# Mutations in a minibinder against a Rhodospirillaceae peptidoglycan-binding protein

Target, a peptidoglycan-binding protein from Rhodospirillaceae (possibly a single domain of it): MAIPTIEDILDEVLRSEGGFVEDPADPGGATNRGISLRYARGVGLDNDGDGDTDRDDILRVTAEQVRDLYRADFWERPGINRLPGEIQPVMLDWAVTSGPPRPVMALQRLISMAQIGFELDDDGVIGPKTRRAAEHAQAEMGPYLNNAIVDERLDFYRRLVARRPAAARFLYGWLARAERFRKETRIAA

Starting minibinder: MKPSFPALLFAGSAYVSTGNEANKELLAEYGVTQSHLDFLKERASKNYMEGLKEFREKLKKILEKR

Here is the predicted structure of the unmutated complex.
């Protein structure tokens, strides 16, 4: 199967998120189409025009709003759209599932560990230095950069389940989703 | 074109993750043995980044002896 594109990832988010749910155990609060009340308050979503972000705003979330919010807040604002195009799909997919800082910190750590002339703080923010370092890393490593991000993502999920055993039921799905982004690095003779 | 140091480093990771023998064959051209890759696999299964750091140091020594 081909590696998902940015638009494929956004479309999948829309299809894979359920309708309105409220789980008292969920620290994010009421959720609709993947948008939690916690997240909506952070971005100031006000669908009912009352100047506040509340449960009614979550009930009125549209598919188009979700796509625009994910594009703006997970791809554009974090700066993932300014990374080498070759790693943008895995970076975006991880960002939409775990928040943008997680994949960015992983990228920064991988680059620093690779010893290519850049030492990056793992602050989870794509600034000019991280962008330049990622361009250099892509040139030096080719598809191995992307695949290292995939491997770190797999490790992240395994460690997440180790800390939170209740999440174990999601592990195989998470690992399978991450593997979709692995690139062929060398063809056997 | 010769692979860079980071490409060789992450070829090790790719072999351990996928079992794709082409990565092992590439690394063997530079003196990396199955024993080195078994070490990486064992250590990375416990902590990926730490295992990779340990392999990185072994790879440096391997390449310095060439």
């Amino acid at each position: 199967m081909a590696i998902p594109t940015i638009e494929d990832i956004l479309d999948e988010v829309l299809r894979s998120e359920g309708g309105f749910v409220e789980d008292p155990a969920d620290p994010g609060g009421a959720t609709n189409r993947g948008i939690s009340l916690r997240y909506a308050r952070g971005v100031g979503l006000d669908n009912d025009g009352d100047g506040d972000t509340d449960r009614d705003d979550i009930l009125r979330v549209t598919a188009e709003q979700v796509r625009d919010l994910y594009r703006a807040d997970f791809w554009e604002r974090p700066g993932i759209n300014r990374l080498p195009g070759e790693i943008q799909p895995v970076m975006l997919d991880w960002a939409v599932t775990s928040g943008p800082p997680r994949p960015v910190m992983a990228l920064q750590r991988l680059i620093s560990m690779a010893q290519i002339g850049f030492e990056l703080d793992d602050d989870g923010v794509i600034g000019p230095k991280t962008r330049r370092a990622a361009e250099h890393a892509q040139a030096e490593m080719g598809p191995y950069l992307n695949n290292a991000i995939v491997d770190e993502r797999l490790d992240f999920y395994r460690r997440l389940v180790a800390r939170r055993p209740a999440a174990a039921r999601f592990l195989y799905g998470w690992l399978a989703r991450a593997e979709r982004f692995r690139k062929e690095t060398r063809i056997a003779a | 074109m010769k692979p860079s140091f980071p490409a060789l480093l992450f070829a090790g990771s790719a072999y351990v993750s996928t079992g794709n023998e082409a990565n092992k064959e590439l690394l063997a051209e530079y003196g990396v043995t199955q024993s080195h890759l078994d070490f990486l696999k064992e250590r990375a299964s416990k902590n990926y980044m730490e295992g990779l750091k340990e392999f990185r140091e072994k790879l440096k020594k391997i390449l310095e002896k060439r």

The target site combined a nonpolar patch (L110, M113, I116, M141, Y144 and A148) with polar neighbors, including Q115, E140, D151, D155, R182 and T185. The 66-residue binder met it mainly through helices 1, 2 and 4. Throughout, residues numbered above 100 belong to the target and the rest to the binder.

All structures and changes in binding described here were predicted, not measured. Each variant was built on the best design so far and compared with it.

## Helices 1 and 4

P6A, near the start of helix 1, was evaluated for its effect on binding, and the prediction was strongly favorable. Proline had lain against I116 and M141, whereas alanine kept only M141. The contacts did not explain the gain, although alanine restores a backbone NH and may have suited the helix better. P6A was carried forward.

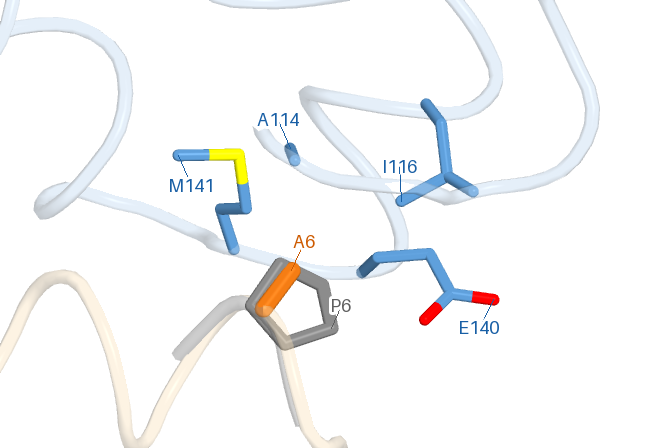
P6A is shown with the old side chain in gray, the new one in orange and target residues A114, I116, E140 and M141 in blue. These views use one predicted model apiece and draw its polar contacts as dashes; only those that persist from model to model count as bonds in the text.

With Y48W, in helix 4, predicted target engagement fell far below that of the best design so far. Tyrosine had contacted D151, E152 and D155 and made a backbone hydrogen bond with D155. Tryptophan lost that bond and the E152 contact, while F10 and A14 lost Y144 and M49 lost R109. In this design, the larger ring may have shifted the neighboring helix. Tyrosine was retained.

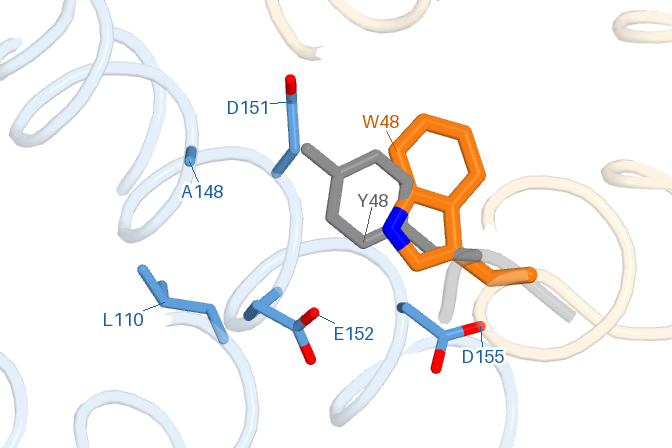
Y48W is shown with target residues L110, A148, D151, E152 and D155.

The predicted binding verdict for S17Y, in helix 1, was much worse. Serine's hydrogen bond to D151 gave way to a ring resting against D151 and L154, and F10 lost M113. A short hydroxyl probably suited the nearby carboxylate better than a bulky ring, and serine stayed.

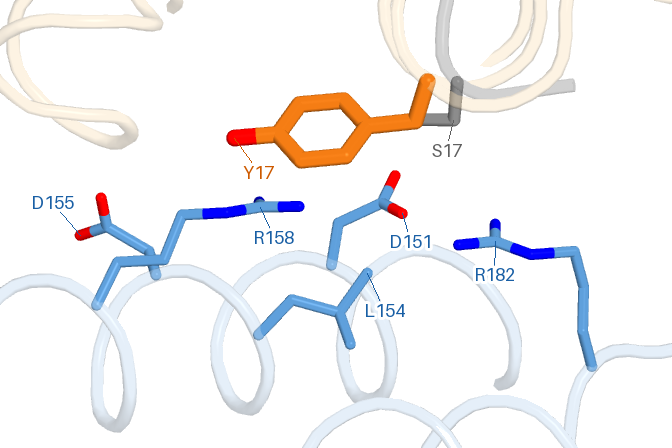
S17Y is shown with target residues D151, L154, D155, R158 and R182.

R56L, in helix 4, drew a strongly unfavorable binding prediction and was dropped. Leucine still touched M113 and Q115 but could not replace arginine's hydrogen bond to the M113 backbone. The K60 bond to Q115 and the F10 contact with M113 also disappeared. New contacts from F5 to Q115 and from A6 to A114 apparently could not compensate.

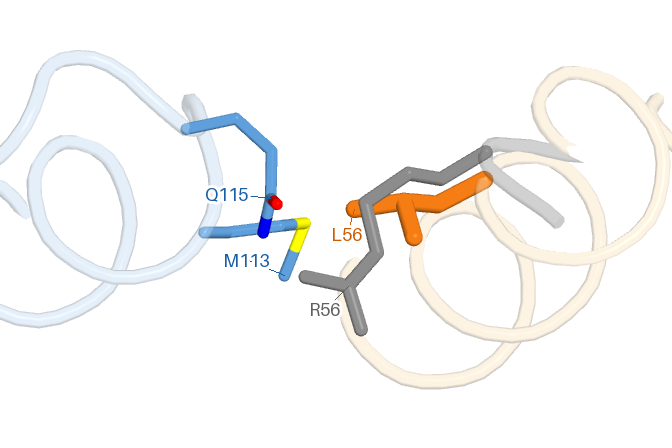
R56L is shown with target residues M113 and Q115.

For A14N, in helix 1, modelled engagement improved on the best design so far. Alanine had touched Y144 and T185. Asparagine kept the Y144 contact and formed hydrogen bonds to N147, R182 and T185, consistent with an amide's ability both to donate and to accept. These bonds presumably outweighed the loss of the A7 contact with Y144 and the Y48 backbone bond with D155. A14N was carried forward.

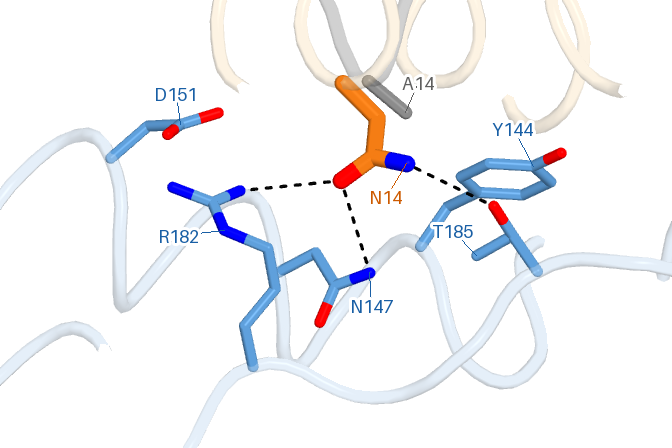
A14N is shown with target residues Y144, N147, D151, R182 and T185.

## The nonpolar patch and its surroundings

F10H in helix 1, combined with L26H in helix 2, made predicted binding much worse. Phenylalanine had reached L110, M113, A114, M141, Y144 and A148, whereas the smaller, more polar histidine lost M113 and A114. L26 had only grazed Y144 and A188, while H26 lay against I187 and hydrogen-bonded to its backbone. N23 lost its bond to T185. Poorer filling of the nonpolar patch was a plausible cause, but this variant could not separate the two mutations, and neither was kept.

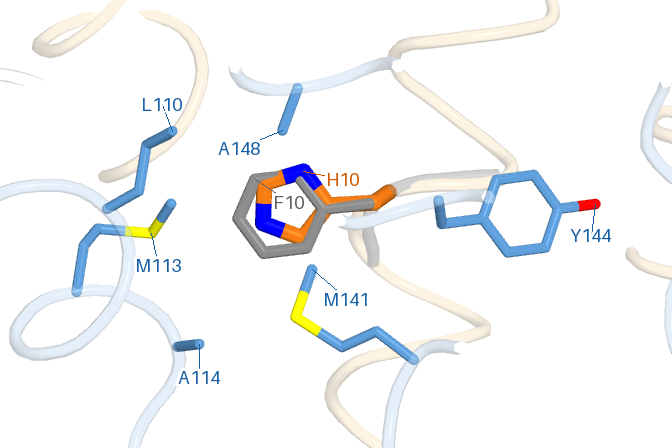
F10H is shown with target residues L110, M113, A114, M141, Y144 and A148.

F10S and N14Q were evaluated together, and the predicted effect on binding was strongly unfavorable. Serine retained only Y144 from the patch, adding a hydrogen bond to its backbone. Glutamine touched Y144 and N147 and gained a backbone bond with D151, but lost asparagine's bonds to N147, R182 and T185. A7 regained Y144, while M49 lost R109 and E152. Either the emptied patch or the longer amide could have contributed, and both mutations were discarded.

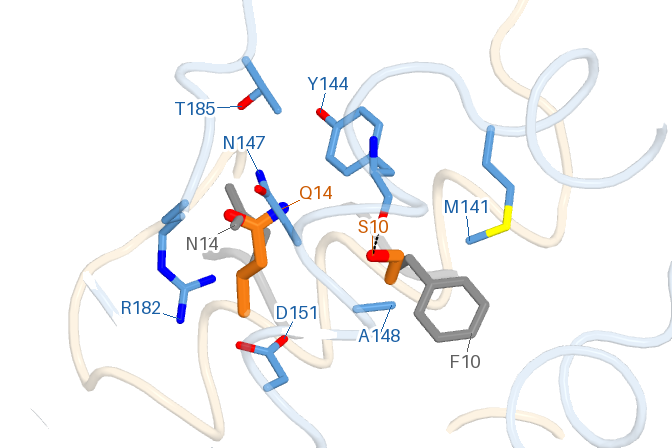
F10S and N14Q are shown with target residues M141, Y144, N147, A148, D151, R182 and T185.

## The N-terminal loop and the acidic flank

With M1A in the N-terminal loop and A11Q in helix 1, predicted engagement was comparable to that of the best design so far. Methionine had merely brushed A189, and alanine made no stable contact. Glutamine touched Y144, as A11 had. Y48 regained its backbone bond with D155, but S4 lost its bond to the E140 backbone, A6 lost M141 and F10 lost Y144. The pair was not adopted.

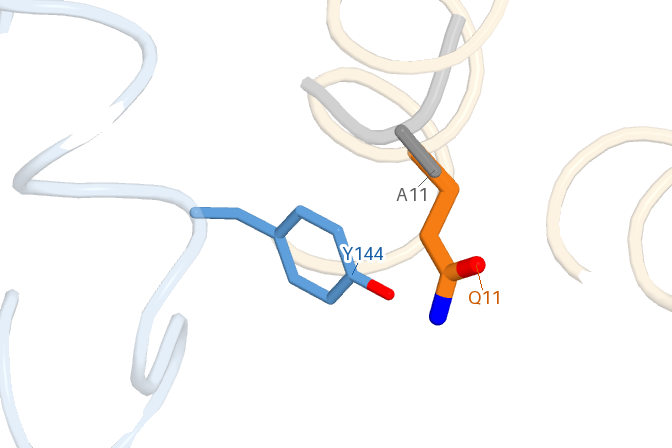
A11Q is shown with target residue Y144.

Predicted binding held steady with P3F, in the same loop. Proline had touched A188, but phenylalanine found no lasting partner, so its large nonpolar surface apparently went unused. S4 gained a hydrogen bond to E140, and F10 lost Y144. Proline remained.

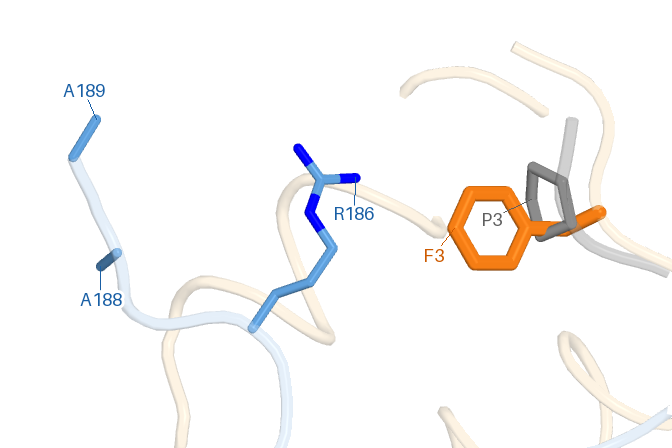
P3F is shown with target residues R186, A188 and A189.

M1K together with Y48W received a favorable binding prediction. Lysine gave up methionine's faint contact with A189 and made no stable one of its own. Tryptophan again contacted D151 and D155 without E152. S4 gained a hydrogen bond to E140, and M49 lost R109 and E152. Both mutations were carried forward.

The contacts did not readily explain the contrast with Y48W alone. The design now carried N14 and already lacked the backbone bond with D155, so tryptophan may have cost less here. Lysine might also have helped through longer-range electrostatics, but neither mutation could be credited individually.

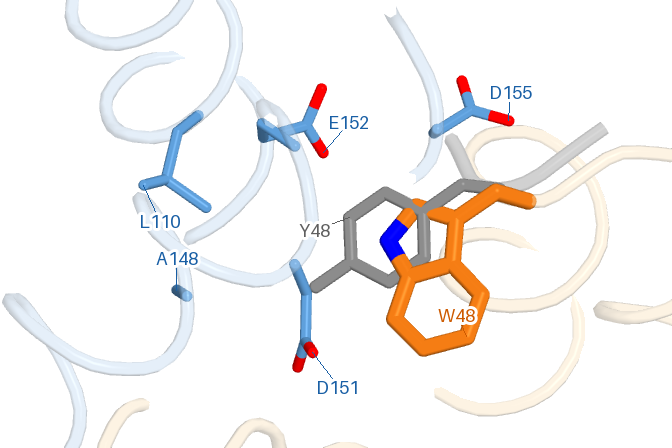
Y48W is shown with target residues L110, A148, D151, E152 and D155.

## Helix 4 beside M113

R56H reduced modelled engagement relative to the best design so far and was not kept. Histidine touched Q115 but lost both the contact with M113 and the bond to its backbone, and K60 again lost its bond to Q115. Together with R56L, this suggested that the position needed arginine's reach as well as a hydrogen-bond donor.

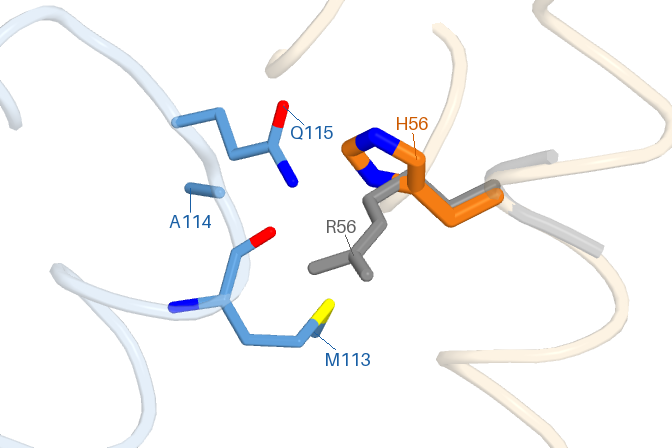
R56H is shown with target residues M113, A114 and Q115.

For K53Q, about one turn earlier in the helix, the predicted binding verdict was essentially unchanged. Glutamine lay against M113 just as lysine had, suggesting that the contact relied on the aliphatic part of the side chain more than on its charge. Lysine was left in place.

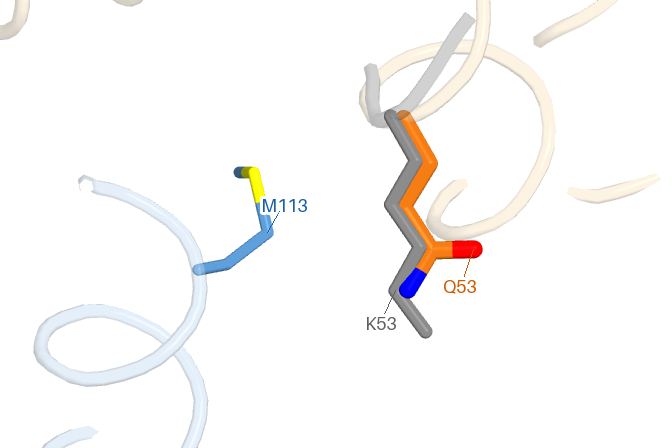
K53Q is shown with target residue M113.

## Helices 1 and 2 around Y144

L26W, in helix 2, was evaluated as neutral for predicted binding. Leucine had rested against I187, whereas tryptophan contacted Y144, as N23 now also did. The exchange of one nonpolar contact for another appeared to bring no net benefit, and leucine stayed.

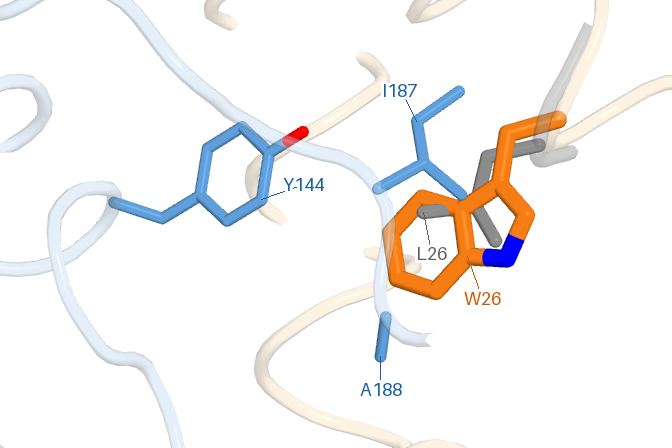
L26W is shown with target residues Y144, I187 and A188.

With F10H alone, predicted engagement was far below that of the best design so far. The variant could not be placed reliably on the target, so no new contacts could be assigned. Histidine was thus sufficient for a large predicted loss without L26H, supporting the inference that the patch from L110 to A148 needed a large nonpolar side chain. F10 was retained.

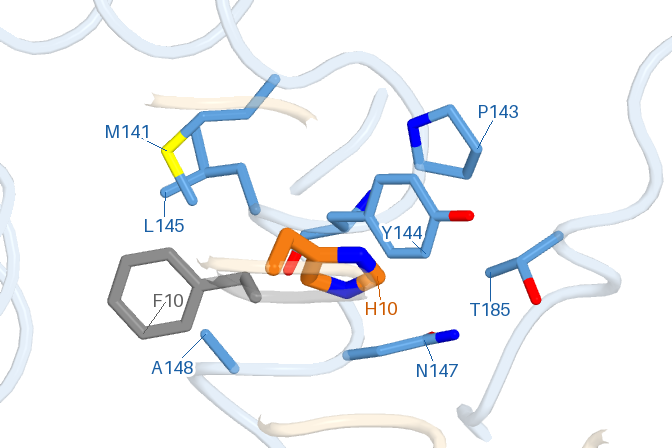
F10H, laid onto the earlier design's pose, is shown with target residues M141, P143, Y144, L145, N147, A148 and T185.

Predicted binding worsened with N23Y, in helix 2. Asparagine had hydrogen-bonded to Y144 and T185. Tyrosine kept a bond to T185 and lay against Y144, T185 and I187, but lost the bond to Y144. Although A7 regained Y144, N14 and N20 lost their bonds to T185, and S4 lost a bond to E140. The ring probably crowded the polar network around T185, and the mutation was dropped.

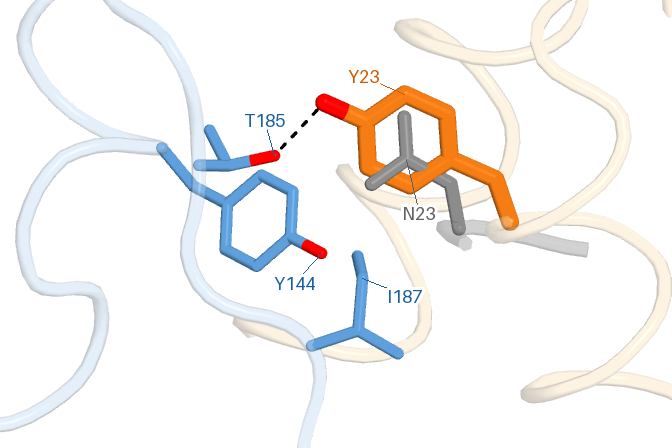
N23Y is shown with target residues Y144, T185 and I187.

S13T, in helix 1, drew a neutral binding prediction. Serine made only marginal contact with D151 in this design, and threonine did the same, so the added methyl group apparently had little to engage. L9 and F10 lost contact with M113 without a clear penalty. Serine was kept.

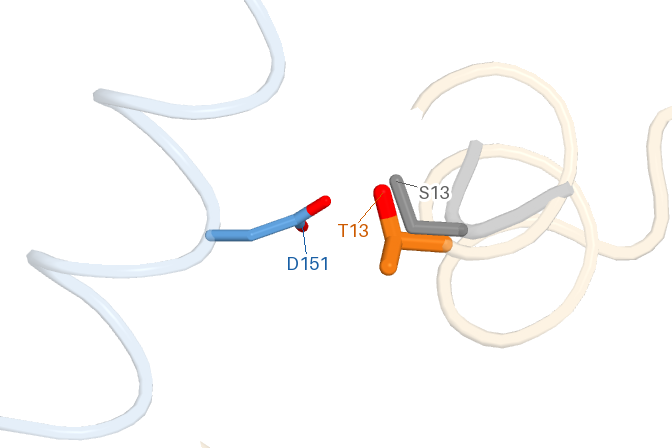
S13T is shown with target residue D151.

With A6V, modelled engagement was reduced relative to the best design so far. Valine extended alanine's M141 contact to A114, I116 and E140. Elsewhere, S13 bonded to D151, W48 reached E152 and M49 reached R109, but S4 no longer lay against E140, F10 against A114 or R56 against M113. The branched side chain may have displaced its neighbors or suited the helix less well. Alanine, which had also outperformed proline, remained.

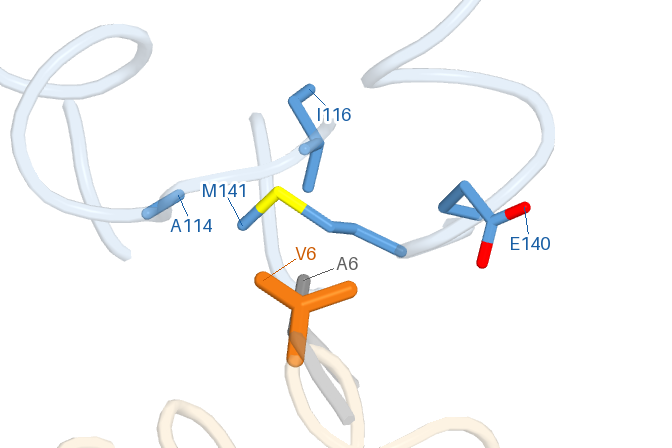
A6V is shown with target residues A114, I116, E140 and M141.

## The interface as a whole

The best design overall carried M1K, P6A, A14N and Y48W. It was predicted to bind far better than the starting design, and its interface was modelled with confidence.

Final sequence: KKPSFAALLFAGSNYVSTGNEANKELLAEYGVTQSHLDFLKERASKNWMEGLKEFREKLKKILEKR

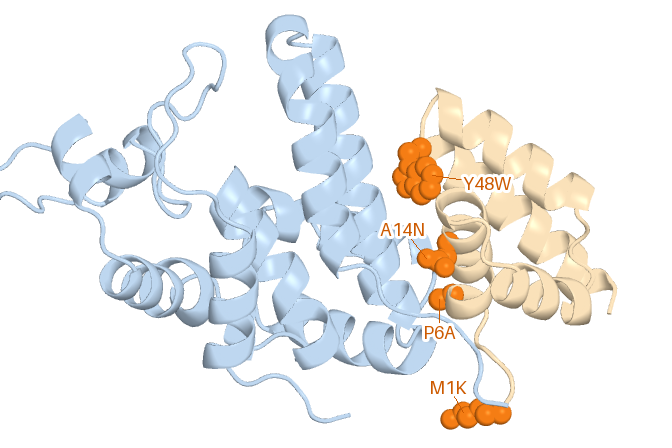
The final complex is shown with the target in pale blue, the binder in pale orange and the side chains that differ from the start as orange spheres.

The predictions favored a large nonpolar ring at binder position 10, filling the patch formed by L110, M113, A114, M141, Y144 and A148, with a small alanine beside it at position 6. Around this core they favored compact polar side chains: N14 for N147, R182 and T185, S17 for D151, and N23 for Y144 and T185. On helix 4 they favored arginine at position 56, long enough to bond to the M113 backbone, with K60 bonding to Q115 alongside it. Position 48 held an aromatic ring against D151 and D155, but tryptophan was favored only in the presence of K1 and N14.

The substitutions P3F, S13T, L26W and K53Q made little predicted difference. The predictions argued against smaller or polar residues at position 10, proline or valine at 6, tyrosine at 17 or 23, and shorter side chains at 56. Added bulk was not favored where it came at the expense of existing hydrogen bonds or of neighboring contacts with the nonpolar patch.